User: The target is a PIN domain-containing protein from Candidatus Amesbacteria.

Target sequence: MNLVVDASVVLAVLLGEKENSKVVLTLAKAESLLSPMIIFYEVLNGLKYGVTRKRLIKEEAGEAWEKFRELGIEMIEQEGEAEAIFELACDRNISVYDAAYIVLAKKFKCQLLSLDKRLAELV

Starting nanobody, numbered sequentially along the chain: QVQLQESGGGLVQAGDSLRLSCTTSGSIFRNLAMGWFRQAPGEEREFGASIGKDGSTNYADSVKGRFTISRDNAKNTVYLQMNSLKAEDTAVYYCAAGLGFSARSRGLYYYWGQGTQVTVSS

Expert: All structures and binding outcomes here are computed, and none has been checked by experiment.

User: The binder's Arg104, in CDR3, hydrogen-bonds through its backbone to target Glu70. Is p.Arg104Gly good or bad for binding?

Expert: Bad, by prediction, so the starting design remains the template. Gly104 only grazes Glu70. Binder Gly107 picks up a backbone bond there, but binder Asn31 and Lys53 lose bonds to target Lys29 and Glu31, among other shifts. Glycine may leave the loop too flexible.

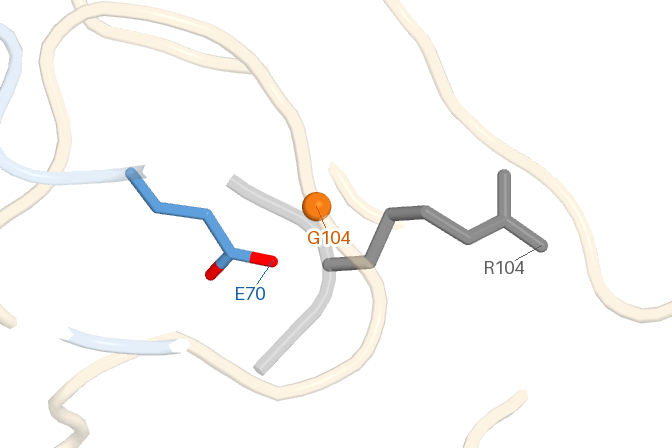
Close-up of p.Arg104Gly near Glu70, with the old side chain gray, the new one orange and target residues blue. In every panel, a dashed line is a polar contact in that particular model; only those that persist from model to model count as bonds in the text.

User: Ser105 bonds to target Glu70 through both backbone and side chain. Does p.Ser105Arg make the binder stickier?

Expert: No, it is predicted to be less sticky. Arg105 keeps the backbone bond and lies against target Glu66, Lys67 and Glu70, but the side-chain bond disappears. A short hydroxyl probably suits this carboxylate's position better than a long, charged arm.

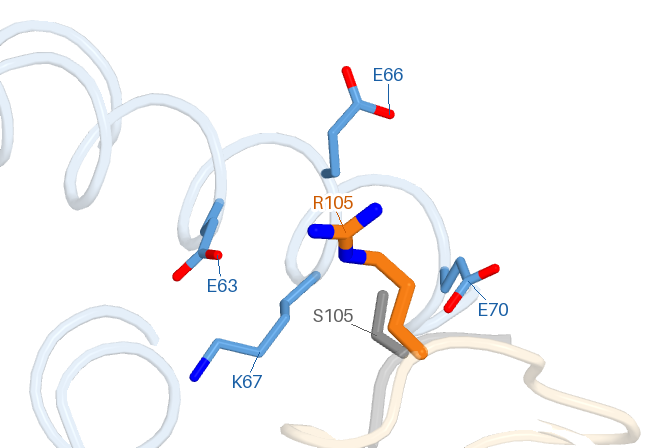
The p.Ser105Arg mutation beside target Glu63, Glu66, Lys67 and Glu70.

User: Does p.Ser105His + p.Tyr111Val improve recognition? These replace that same serine and a CDR3 tyrosine that brushes target Val24 and Leu25.

Expert: No, predicted recognition worsens greatly, and no reliable binding arrangement emerges. Losing the serine hydroxyl could contribute, but the mutations' effects cannot be separated.

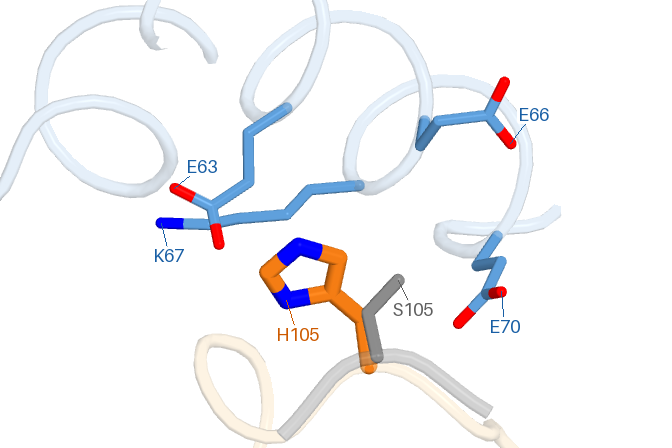
The p.Ser105His mutation with target Glu63, Glu66, Lys67 and Glu70.

User: In CDR1, Asn31 hydrogen-bonds to the backbone of target Lys29. Is p.Asn31Ser favourable or unfavourable?

Expert: Favourable in the model, and this variant becomes the template. Ser31 only skims target Ala28 and Lys29. Binder Ile28 now meets target Leu25, and binder Lys53 trades its bond to the Glu31 backbone for one to Ala28. The benefit may come from this resettling rather than from serine's own contacts.

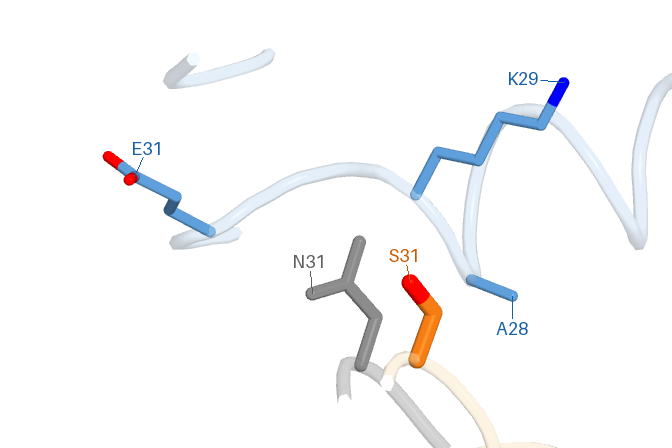
The p.Asn31Ser mutation near target Ala28, Lys29 and Glu31.

User: In this template, Ser105 rests against target Lys67 while still bonding to Glu70. Does p.Ser105Tyr damage binding?

Expert: It does; predicted binding suffers severely, with no trustworthy placement of the binder. Tyrosine also has a hydroxyl, but its ring probably holds it too far out to replace serine's.

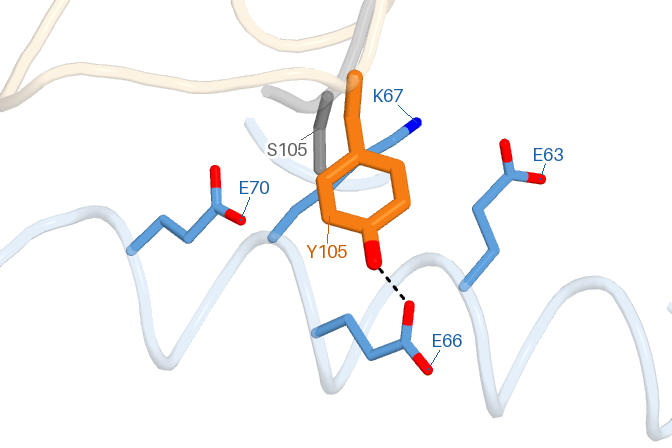
The p.Ser105Tyr mutation alongside target Glu63, Glu66, Lys67 and Glu70.

User: Gly100, in CDR3, lightly contacts target Glu70 and Leu71. Would p.Gly100His bind any differently from the template?

Expert: Yes, it is expected to bind far more weakly, and its position on the target becomes uncertain. There may be no room for a ring here, or the loop may need a bend that glycine makes easily.

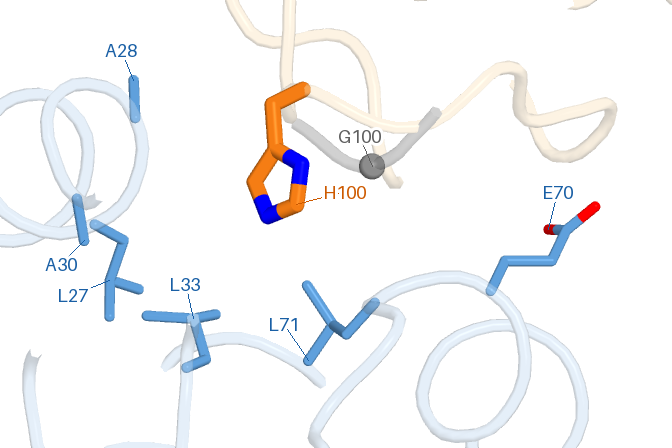
The p.Gly100His variant laid onto the template's pose, with target Leu27, Ala28, Ala30, Leu33, Glu70 and Leu71.

User: Arg104 still makes its backbone bond to target Glu70. Good or bad for binding: p.Arg104Lys?

Expert: Neither, as modelled, so the template stays. Lys104 makes the same bond. Taken with the glycine variant, this suggests that a side chain helps support the loop, though it need not be arginine's.

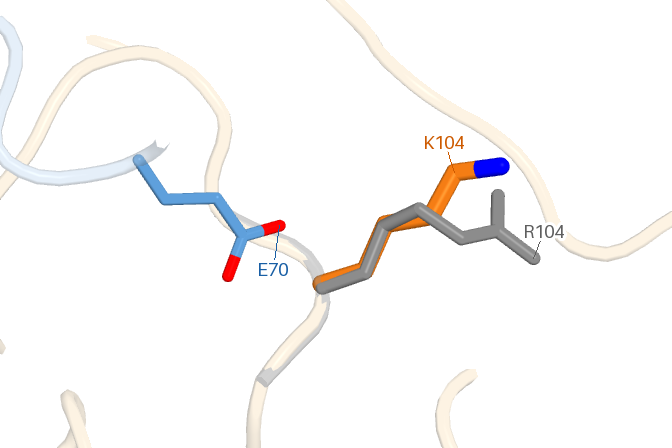
The p.Arg104Lys mutation next to target Glu70.

User: Tyr110, in CDR3, leans on target Val24. Does p.Tyr110Ala make the binder stickier?

Expert: No, it is predicted to be much less sticky, without a dependable bound structure. A methyl group probably cannot cover the hydrophobic valine as the ring does, and the ring may also brace CDR3.

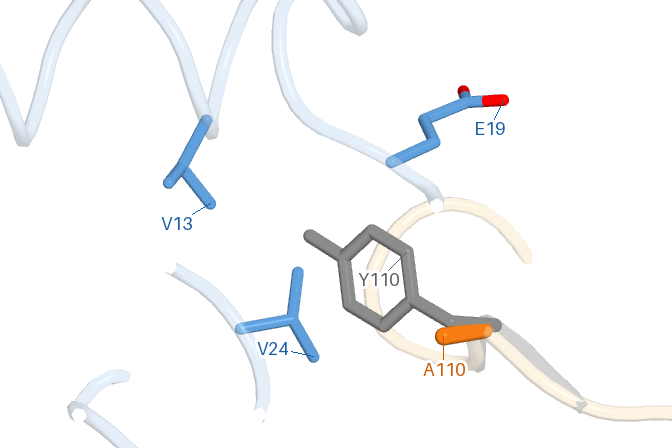
The p.Tyr110Ala variant superimposed on the template's pose, with target Val13, Glu19 and Val24.

User: Ala103 sits against target Glu70, and Tyr110 against Val24. Does p.Ala103Gly + p.Tyr110Ala improve recognition?

Expert: No, computed recognition falls sharply, and the binder finds no convincing fit. Since p.Tyr110Ala does that alone, we learn little about Gly103 beyond its failure to compensate.

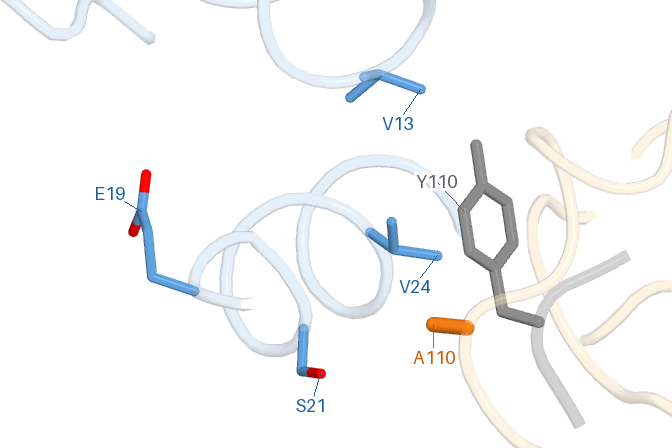
The p.Tyr110Ala mutation near target Val13, Glu19, Ser21 and Val24.

User: Leu108, in CDR3, nestles against target Lys67, Glu70 and Leu71, while Tyr110 covers Val24. Is p.Leu108Pro + p.Tyr110Ile favourable or unfavourable?

Expert: Strongly unfavourable by prediction, leaving the docking unresolved. Proline may distort the loop, and isoleucine lacks tyrosine's broad, flat face. Either could be responsible.

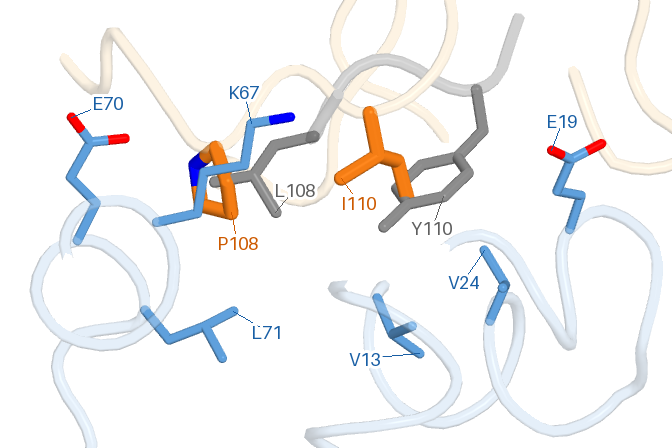
The p.Leu108Pro + p.Tyr110Ile mutations with target Val13, Glu19, Val24, Lys67, Glu70 and Leu71.

User: Ser31 makes only glancing contact with target Ala28 and Lys29. Does p.Ser31Phe damage binding?

Expert: It does; modelled binding suffers badly, and no credible complex results. Serine and asparagine both fit here, so a large nonpolar ring probably crowds this end of the target helix.

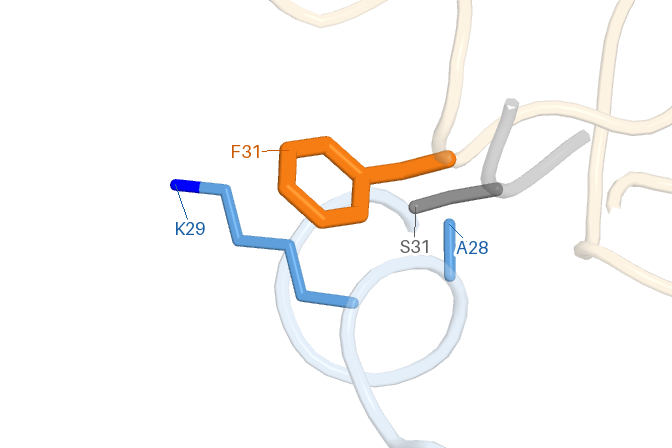
The p.Ser31Phe mutation beside target Ala28 and Lys29.

User: Leu32, also in CDR1, just reaches target Ala28. Would p.Leu32Phe bind any differently from the template?

Expert: Yes, more strongly according to the prediction, making this the new template, with Ser31 retained. Phe32 settles firmly onto Ala28, although binder Ile28 loses contact with target Leu25. Alanine's small side chain likely leaves space that a ring fills better than leucine.

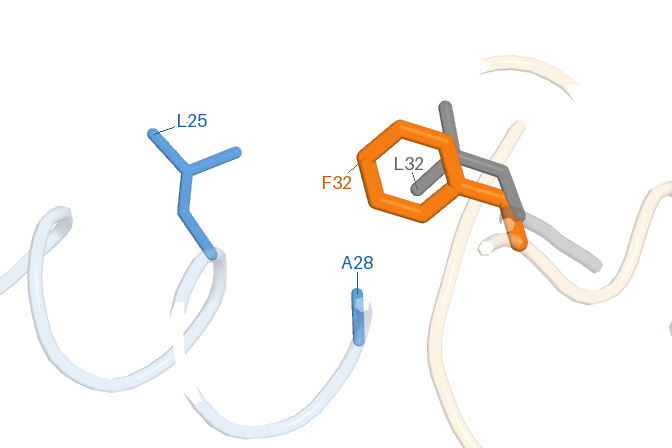
The p.Leu32Phe mutation near target Leu25 and Ala28.

User: In CDR3, Phe101 lies against target Gly72, and Tyr111 now rests on target Leu25. Good or bad for binding: p.Phe101Tyr + p.Tyr111Arg?

Expert: Very bad, as computed, with no well-defined bound arrangement. The added hydroxyl might be hard to accommodate, or arginine might be a poor partner for leucine. Neither mutation is tested alone.

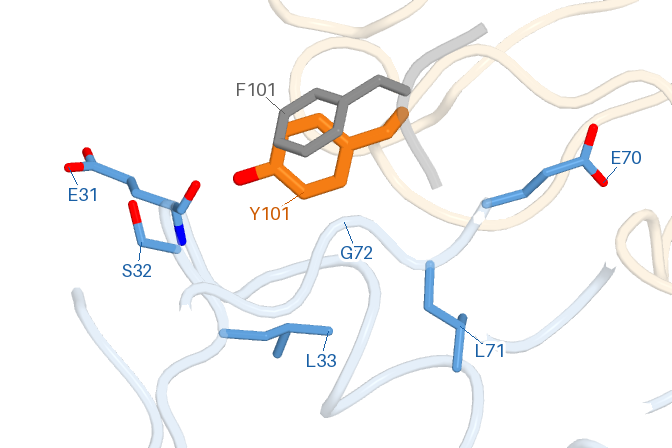
The p.Phe101Tyr mutation, with the variant laid onto the template's pose, near target Glu31, Ser32, Leu33, Glu70, Leu71 and Gly72.

User: Gly107, in CDR3, brushes target Lys67, and Tyr110 remains on Val24. Does p.Gly107Leu + p.Tyr110His make the binder stickier?

Expert: No, it is expected to be far less sticky and cannot be placed reliably. Leucine may strain the loop, while histidine offers valine a smaller, more polar ring. Their shares of the loss are unknown.

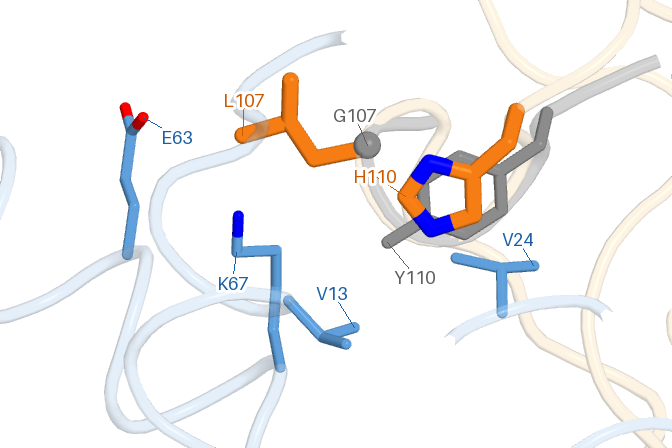
The p.Gly107Leu + p.Tyr110His mutations with target Val13, Val24, Glu63 and Lys67.

User: Ser31 now sits against target Ala28, while Met34, in CDR1, has no lasting target contact. Does p.Ser31Asn + p.Met34Ile improve recognition?

Expert: Yes, predicted recognition improves, and both mutations enter the template. Asn31 lies against target Ala28 and Lys29, and binder Phe32 spreads onto target Val24 and Leu25. Ile34 also stays out of the interface but may reshape CDR1 from within. Neither mutation can be credited alone, although asparagine's return suggests that the preference at position 31 depends on its neighbours.

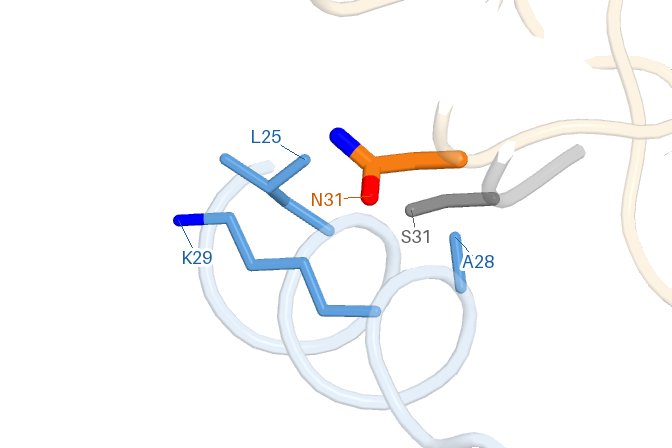
The p.Ser31Asn mutation beside target Leu25, Ala28 and Lys29.

User: Which design is best overall?

Expert: That latest template, which has a confidently modelled interface and is predicted to bind far better than the starting design. With Asn31 restored, its net change is p.Leu32Phe + p.Met34Ile.

Its sequence is: QVQLQESGGGLVQAGDSLRLSCTTSGSIFRNFAIGWFRQAPGEEREFGASIGKDGSTNYADSVKGRFTISRDNAKNTVYLQMNSLKAEDTAVYYCAAGLGFSARSRGLYYYWGQGTQVTVSS

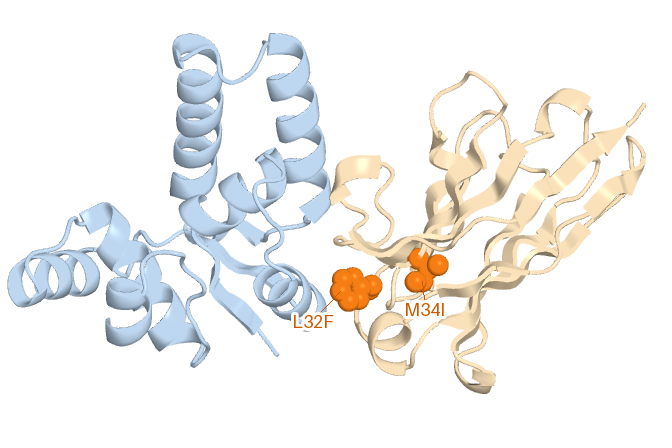
The whole final complex, target pale blue and binder pale orange, with side chains that differ from the start as orange spheres.

User: What does this target want from a binder?

Expert: The predictions favour hydrophobic cover over the target helix bearing Val24, Leu25, Leu27 and Ala28. The binder supplies it with aromatic Phe32 and Tyr110, plus Leu99, which also reaches target Leu71 but is never varied. Position 31 suits a small polar residue, with asparagine accompanying Ile34 in the best design. Binder Lys53, also never varied, bonds to the target backbone at Ala28 and Ala30.

The other anchor is target Glu70, held by the binder's Ser105 hydroxyl and the backbone at 104 and 105, with Ala103 and Leu108 alongside. Arginine or lysine serves at 104.

The predictions disfavour bulk at binder positions 31, 100 and 105, glycine at 104, and alanine at 110. Other replacements of Tyr110, and changes at 101, 103, 107, 108 and 111, fare poorly only in paired mutations, so their individual costs remain uncertain.